# Recognising a charged helical face of bL12 with a nanobody

The site considered here, on the bacterial large ribosomal subunit protein bL12, poses a problem of mixed chemistry. Its helices set lysines and an arginine beside isoleucines and leucines, so a partner meets water-loving and water-avoiding groups on a single surface. Every structure and binding outcome below is computed, and none has been measured.

Target sequence: MSEEKKEKSKVKEKEKTAGKSKSIDEILSAIEKMTVLELSELVKAIKEKFEVSAEAISVAASVTGGGAVSSQGGAAEEEKTEFDVQLKSAGAKKIQVIKIVRSMTSLGLKEAKELVDKAPNMIKEKVSKEEAENIKKQLEEAGAEVEIK

Starting nanobody: DVQLVESGGGLVQPGGSLRLSCAYSGSIENFDFMDWYRQAPGKERELVAGIFTFFVTQADSTNYADSVKGRFTISRDSAKNTVYLQMNSLKPEDTAVYYCNADTDYEDWWDDYWGQGTQVTVSS

Predicted structure:
Amino acid sequence: MSEEKKEKSKVKEKEKTAGKSKSIDEILSAIEKMTVLELSELVKAIKEKFEVSAEAISVAASVTGGGAVSSQGGAAEEEKTEFDVQLKSAGAKKIQVIKIVRSMTSLGLKEAKELVDKAPNMIKEKVSKEEAENIKKQLEEAGAEVEIK
Amino acid sequence: DVQLVESGGGLVQPGGSLRLSCAYSGSIENFDFMDWYRQAPGKERELVAGIFTFFVTQADSTNYADSVKGRFTISRDSAKNTVYLQMNSLKPEDTAVYYCNADTDYEDWWDDYWGQGTQVTVSS
């Protein structure tokens, strides 16, 4: 019913990938089923095959990008069970951001406008990781810049 | 040229229920924010509930004042240009004039629109 309503979804005319993607999926599945010992052995084999620095592989926990990939993992304590969500910037769609902020608070329109205008500002405190990520996703879809702390 | 008309108020016993309606008409058909506020004698107007439309997702989100959570429900019917406030388990403290409020995009329209109010009285 609604599939034709997304006729302007970005022309996902991506070049689909032929068998390469399938090969990668098989490798990922195998890795998921490996024991710790088997995984260690795979890491060693990769180092030999690709002549790539083991450093690049061992820091694969960090994503490539602008060099400082500590955007999310570096500061986190391993036992953190409560998270805070900070709105860093509302972006271009301030009204949409205000709607999302109000949906997760009890703020009136005036108060929510002020909170968004005074960014960076805390939106939620002491929420679970899953909730914080959901909040971040909703706000980023509206164009906001959000940080989980 | 925008008009908000509240209805559904009245006298009700504690524990009772009422359903308020806010019909809107005029040159603006879609509001980003529609809220219910209330003002008891001698008090300032306070938010009761709000409903916000996300046009991309076609979904509505809501919020409520802590004092009414679990008892009041805001909803809307866009085909009828009407917002509702279902009020259950009413308490004497809910006695107030209830106002419908609407707001829209800021670019050229930043004035609030308010209805005339409808009286709700909760008394034995």

Residues are numbered sequentially along each chain, not by an antibody scheme. In the binder's first recognition loop, CDR1, Asp32 and Asp35 form salt bridges with target Lys99 and Arg102 respectively, while Phe33 lies against both and against Ile95, Ile98 and Leu109. In CDR2, Phe52 covers target Lys99, Arg102 and Ser103. Framework Asn63 hydrogen-bonds to the target backbone, and Tyr64, Asp66 and Lys69 to target Ser106.

Each mutant is made from, and compared with, the best design so far, called the reference.

## Around target Lys99 and Arg102

The first mutant combines D32S and G50D, and is predicted to impair binding severely. Serine lacks the charge that pairs Asp32 with target Lys99, while aspartate adds bulk where CDR2 Gly50 grazes target Arg102. No reliable bound arrangement emerges, so contacts cannot separate the two edits. The starting design remains the reference.

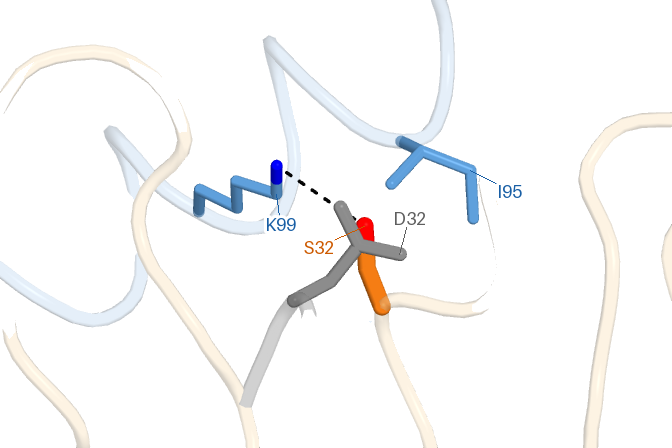
D32S beside target Ile95 and Lys99, with the old side chain gray, the new one orange and target residues blue. These views use one predicted model apiece and draw its polar contacts as dashes; only those that persist from model to model count as bonds in the text.

## CDR3 and the patch around target Leu109

Together, T57R, D103A and D105L are predicted to improve binding. In CDR3, Asp105 has no lasting partner, whereas Leu105 rests against target Ile95, Ile98, Leu109 and Lys113. Ala103 only brushes target Leu109, where Asp103 was lodged, and CDR2 position 57 stays unengaged. The binder shifts, bringing Trp110 onto target Lys110 while CDR1 releases target Ile95 and Ile98. Replacing carboxylates with hydrocarbon beside a nonpolar patch plausibly helps, although no edit is isolated. All three enter the reference.

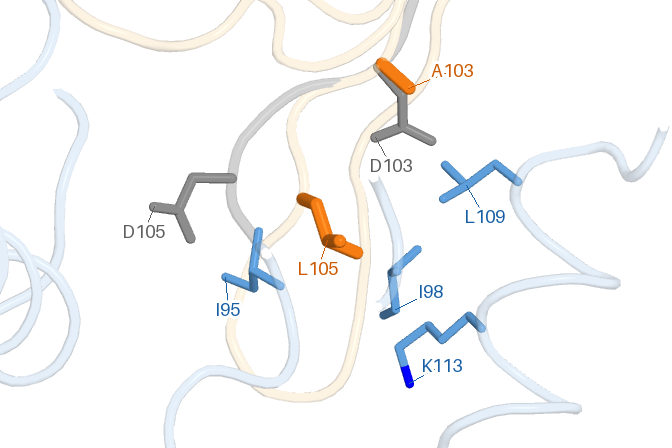
D105L and D103A with target Ile95, Ile98, Leu109 and Lys113, the old binder overlaid on the new pose.

L105S with Y106I leaves predicted binding about the same. Ser105 reaches only target Ile95, and Ile106 loses the tyrosine's faint touch on that residue. The pose moves again: binder Trp110 leaves target Lys110, and Phe33 returns to target Ile98. That return may compensate in part, and leucine appears dispensable in this setting. Neither edit is kept.

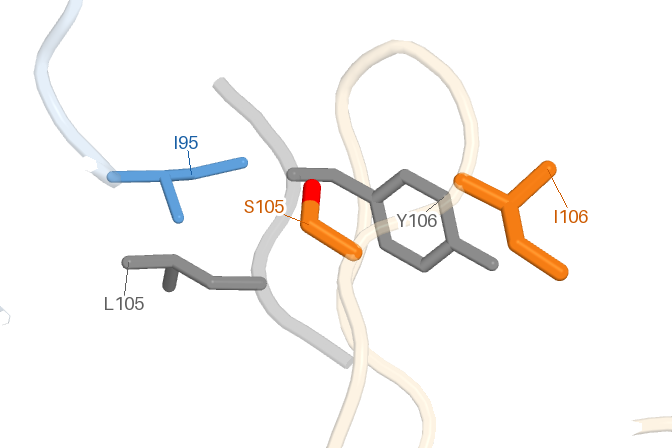
L105S and Y106I near target Ile95, the old binder overlaid on the new pose.

## CDR2 and its neighbours along the target helix

For F54I with F55E, the predicted effect is positive. Ile54 keeps the phenylalanine's contact with target Lys99 and adds Ile100. Phe55 has no consistent partner, but Glu55 lies against target Gln96, with a backbone hydrogen bond. Nearby, binder Arg57 gains hydrogen bonds to target Ser103 and Gln138. Shedding the rings may let the loop settle closer, and an acid suits this basic surface. Both edits are carried forward.

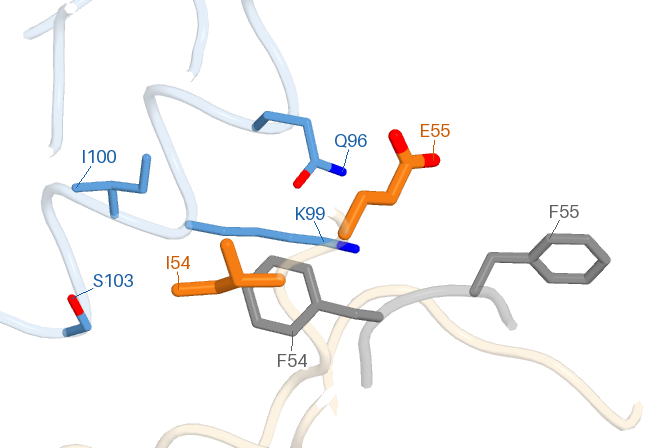
F54I and F55E with target Gln96, Lys99, Ile100 and Ser103, the old binder overlaid on the new pose.

A mutant carrying F52Y, I54V and Y106V shows no clear predicted change. Tyr52 preserves the ring's contacts and adds a hydrogen bond to the backbone of target Ser103. Val54 keeps the isoleucine's partners, and Val106 gives up only marginal contacts. Elsewhere, binder Asp32 trades its Lys99 salt bridge for contact with target Ile95, and Phe33 replaces Leu105 on target Ile98. Gains and losses may cancel, and the reference stands.

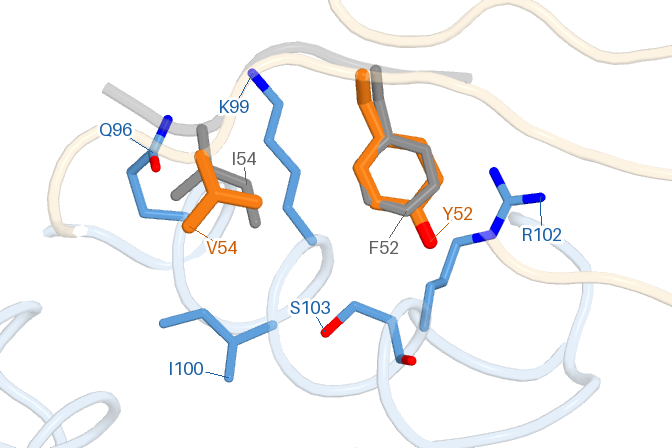
F52Y and I54V against target Gln96, Lys99, Ile100, Arg102 and Ser103.

E55L with L105P is predicted to impair binding. Leu55 holds target Gln96 as glutamate does, but Pro105 retains only Ile95 of the leucine's target patch. Serine makes a similar retreat without evident cost, so proline's backbone restriction or the lost charge at position 55 may matter more. The edits are dropped.

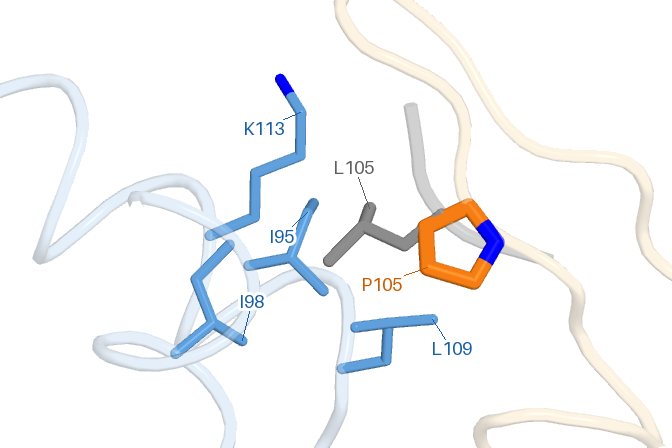
L105P facing target Ile95, Ile98, Leu109 and Lys113.

Combining D32Y, F52L and Y106L has a strongly negative predicted effect. The edits remove the acid facing target Lys99, the ring over target Arg102 and a peripheral CDR3 tyrosine. The binder can no longer be placed with confidence, and the reference is retained. Since position 106 tolerates isoleucine and valine, suspicion falls on the other two edits.

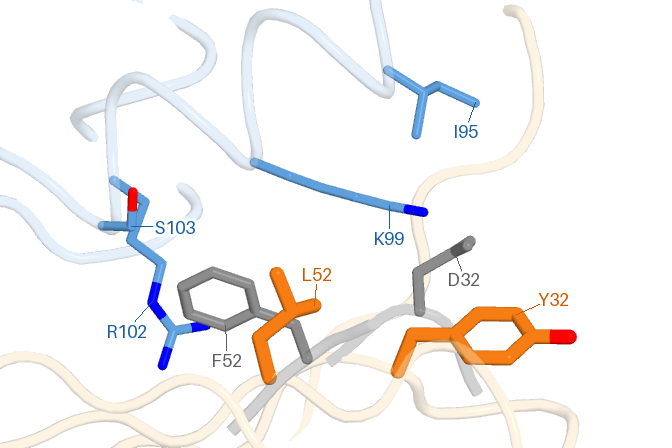
F52L and D32Y with target Ile95, Lys99, Arg102 and Ser103.

G50I, F52Y and L105V together are predicted to impair binding greatly. Again there is no dependable pose from which to read contacts. Tyr52 is tolerated in an earlier mutant, whereas both mutants that replace Gly50 lose their pose, suggesting little room beside target Arg102. Shortening Leu105 on the nonpolar patch may also contribute. None of the edits is adopted.

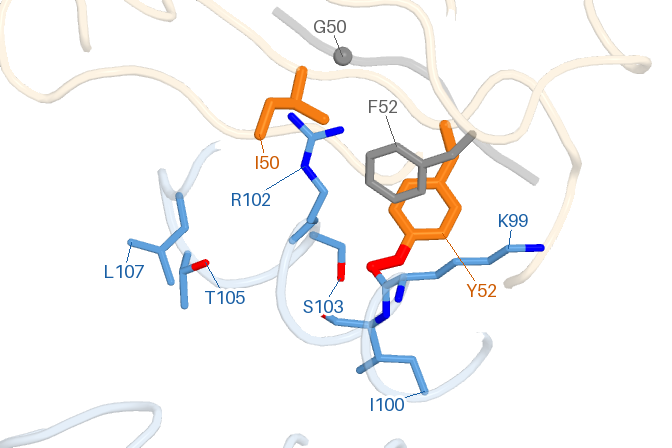
F52Y and G50I among target Lys99, Ile100, Arg102, Ser103, Thr105 and Leu107.

With D32G and F52L, the predicted effect is sharply negative. Gly32 cannot form a salt bridge and scarcely reaches target Lys99. Leu52 still meets target Lys99 and Arg102 but misses Ser103, and framework Tyr64 and Asp66 lose their hydrogen bonds to target Ser106. A flat ring at position 52 may help seat the neighbouring framework, though the glycine could share responsibility. The reference is unchanged.

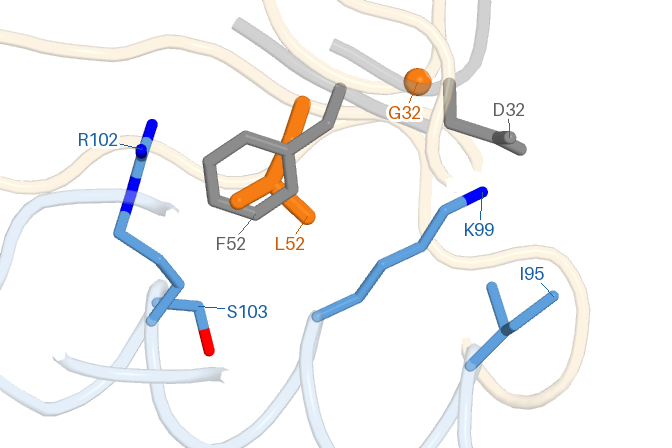
F52L and D32G near target Ile95, Lys99, Arg102 and Ser103.

## The two flanks and the centre between them

T53S paired with W110Y is predicted to improve binding. In CDR2, Ser53 keeps the backbone hydrogen bond to target Lys99, which needs no threonine methyl. In CDR3, Tyr110 stays on target Leu109 and Lys113 but lacks the tryptophan's contact with Lys110. Binder Glu55 also gains a salt bridge to target Lys93. This indirect gain may explain the result, but cannot be assigned to either edit. Both join the reference.

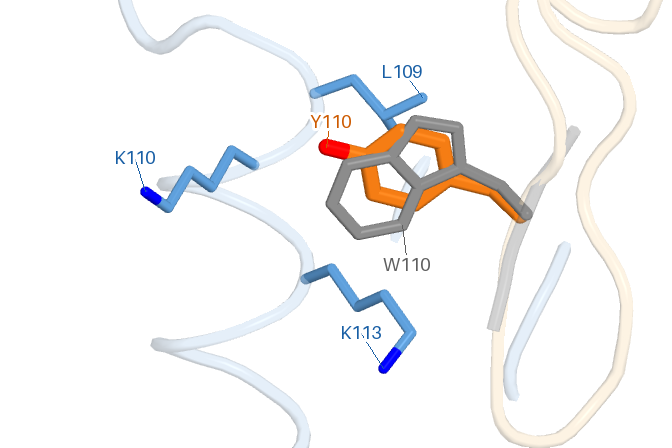
W110Y beside target Leu109, Lys110 and Lys113.

The predicted effect of I54K with R57N is negative. Lys54 leaves target Lys99, stays on Ile100, and hydrogen-bonds to Gln138 and, through backbone, to Gln96. Asn57 loses the arginine's bond to target Gln138, while binder Glu55 loses its Lys93 salt bridge and Gln96 hydrogen bond. The new bonds thus seem merely to replace old ones, while bringing a positive charge near target lysines. The mutant is set aside.

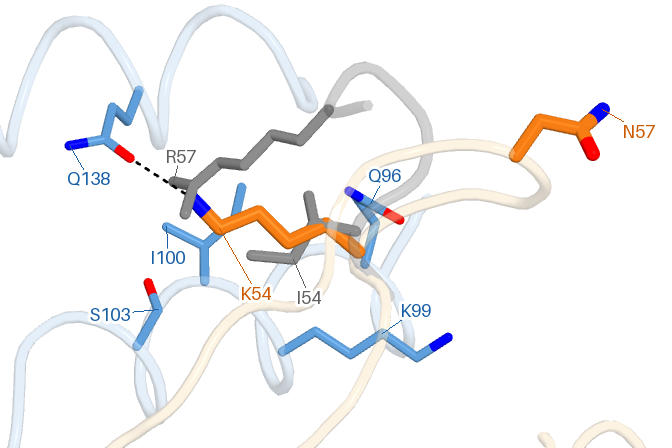
I54K and R57N with target Gln96, Lys99, Ile100, Ser103 and Gln138.

D35A, F52V and R57H in combination are predicted to impair binding severely. Target Arg102 loses its salt bridge with Asp35, its cover from Phe52 and its hydrogen bonds with framework Asn63. His57 touches target Gln138 without the former hydrogen bond, and the bridge from Glu55 to target Lys93 also goes. Dismantling the surroundings of Arg102 is the likeliest cause. The reference stays.

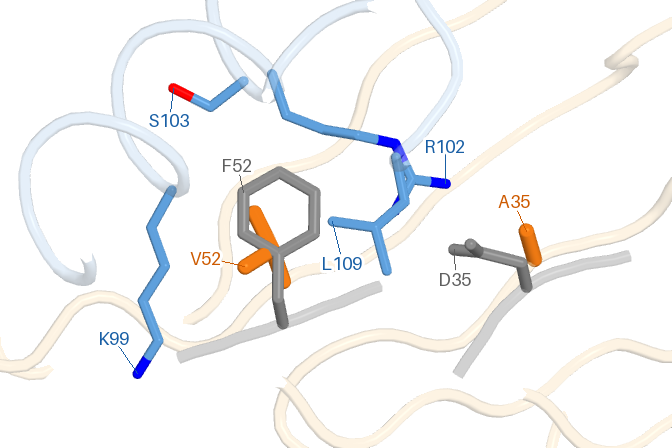
F52V and D35A around target Lys99, Arg102, Ser103 and Leu109.

## CDR1 and CDR3

T104V with W109G makes little difference to predicted binding. Position 104 has no stable target contact before or after, and position 109 only skims target Lys113, with or without its ring. Binder Asp108 loses a backbone hydrogen bond to that lysine, while Phe33 gains target Ile98. The tryptophan appears to add little to the interface, but the edits are not retained.

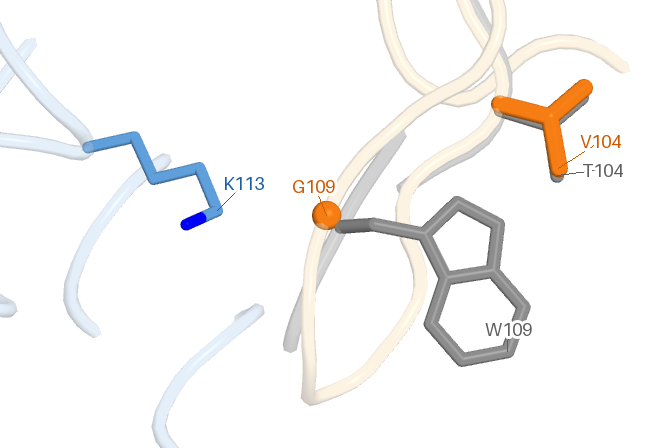
W109G and T104V with target Lys113.

For E29T, M34L and D112S, the predicted effect is essentially neutral. None of these positions, the first two in CDR1 and the last in CDR3, engages the target consistently in either form, which probably explains the indifference. The reference holds.

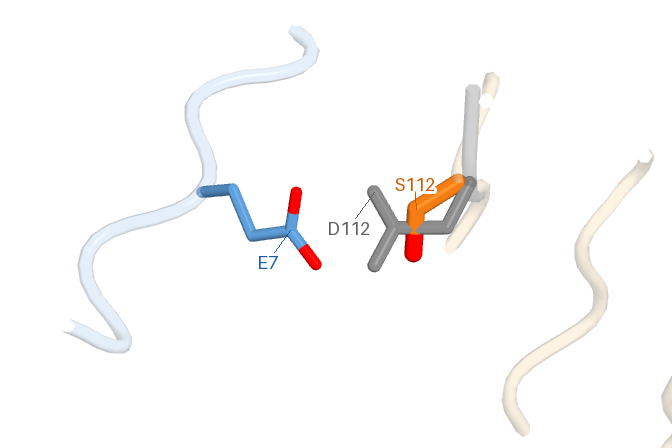
D112S with target Glu7, the old binder overlaid on the new pose.

D32L together with F33M is predicted to impair binding. Leu32 forfeits the salt bridge and hardly meets target Lys99. Met33 keeps target Lys99 and Leu109 but loses the ring's contact with Arg102. In CDR2, Glu55 releases target Lys93 and changes its hydrogen bonding to Gln96, and Arg57 loses its bond to target Gln138. An acid and a ring plausibly suit the target's cations better than two aliphatic chains. Both edits are discarded.

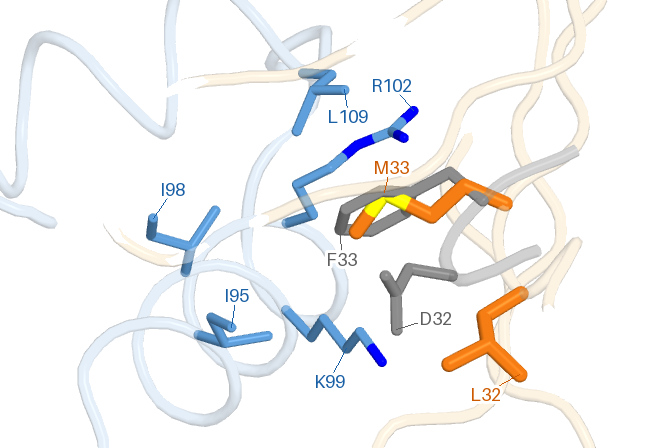
F33M and D32L against target Ile95, Ile98, Lys99, Arg102 and Leu109.

Pairing W109G with D112S leaves predicted binding roughly level. Gly109 again just grazes target Lys113, and position 112 remains unengaged. As before, Asp108 loses its backbone bond to target Lys113 and Phe33 picks up target Ile98, so this exchange probably follows from the shared W109G edit. The reference is kept.

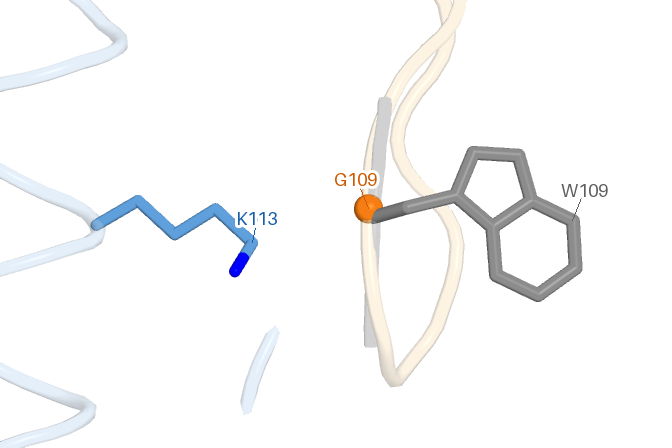
W109G next to target Lys113.

R57F with L105E has a negative predicted effect. Phe57 leans on target Gln138 but cannot supply the arginine's hydrogen bond, and Glu105 keeps only target Ile95. Binder Phe33 gains target Ile95 and Ile98, yet Glu107 and Asp108 lose backbone bonds to target Lys94 and Lys113, and Asn63 loses a bond to target Arg102. A carboxylate may be harder to accommodate at this patch than neutral serine, although Phe57 may contribute. Neither edit is taken up.

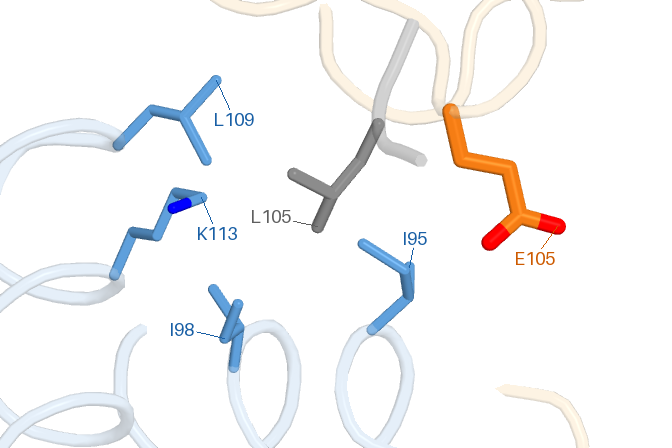
L105E facing target Ile95, Ile98, Leu109 and Lys113.

The mutant with D32E and D35N is predicted to impair binding. Glu32 preserves the salt bridge to target Lys99, whereas Asn35 offers target Arg102 only a neutral hydrogen bond in place of an ion pair. Binder Tyr110 also exchanges target Lys113 for Lys110. The missing charge at position 35 is the simplest explanation, though the longer Glu32 is not tested alone. The reference is unchanged.

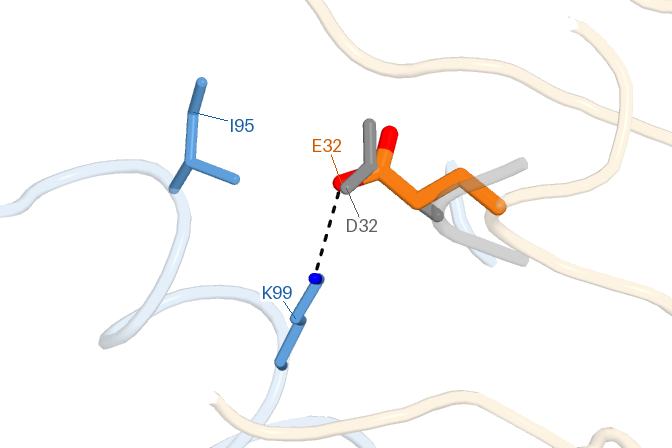
D32E beside target Ile95 and Lys99.

## The whole interface

The best design overall carries T53S, F54I, F55E, T57R, D103A, D105L and W110Y. Together these are predicted to improve binding greatly over the start, and the interface is modelled with confidence.

Final nanobody: DVQLVESGGGLVQPGGSLRLSCAYSGSIENFDFMDWYRQAPGKERELVAGIFSIEVRQADSTNYADSVKGRFTISRDSAKNTVYLQMNSLKPEDTAVYYCNAATLYEDWYDDYWGQGTQVTVSS

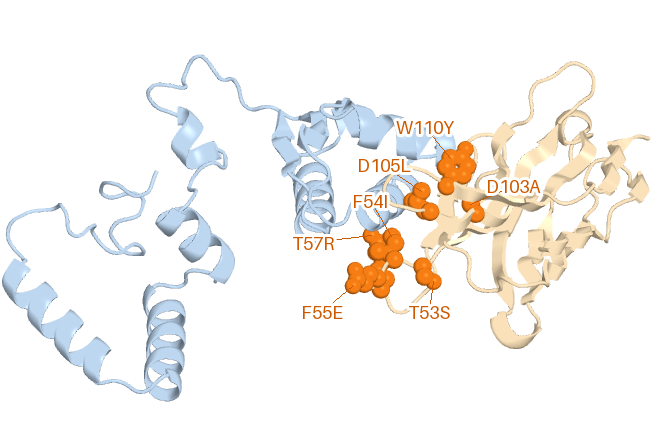
The final complex, with the target pale blue, the binder pale orange and side chains that differ from the start as orange spheres.

At the centre, the predictions favor acids and aromatic rings around the target's cations: binder Asp35 at target Arg102, Asp32 at target Lys99, and Phe33 and Phe52 against both. Tyrosine can serve at position 52, and the Asp32 bridge disappears in one mutant without net cost. Framework Asn63, Tyr64 and Asp66 add hydrogen bonds to the adjoining target loop.

On one flank, they favor a branched nonpolar residue at binder position 54 for target Ile100, glutamate at 55 for Lys93 and Gln96, and arginine at 57 for Gln138. On the other, they favor uncharged Ala103, Leu105 and Tyr110 around target Leu109, with serine tolerated at 105. Binder positions 29, 34, 104, 106, 109 and 112 appear permissive.

The predictions argue against adding a side chain at position 50, removing the ring at 33 or 52, neutralising 32 or 35, placing lysine at 54, or putting proline or an acid at 105. Because every mutant combines edits, each of these preferences is an inference.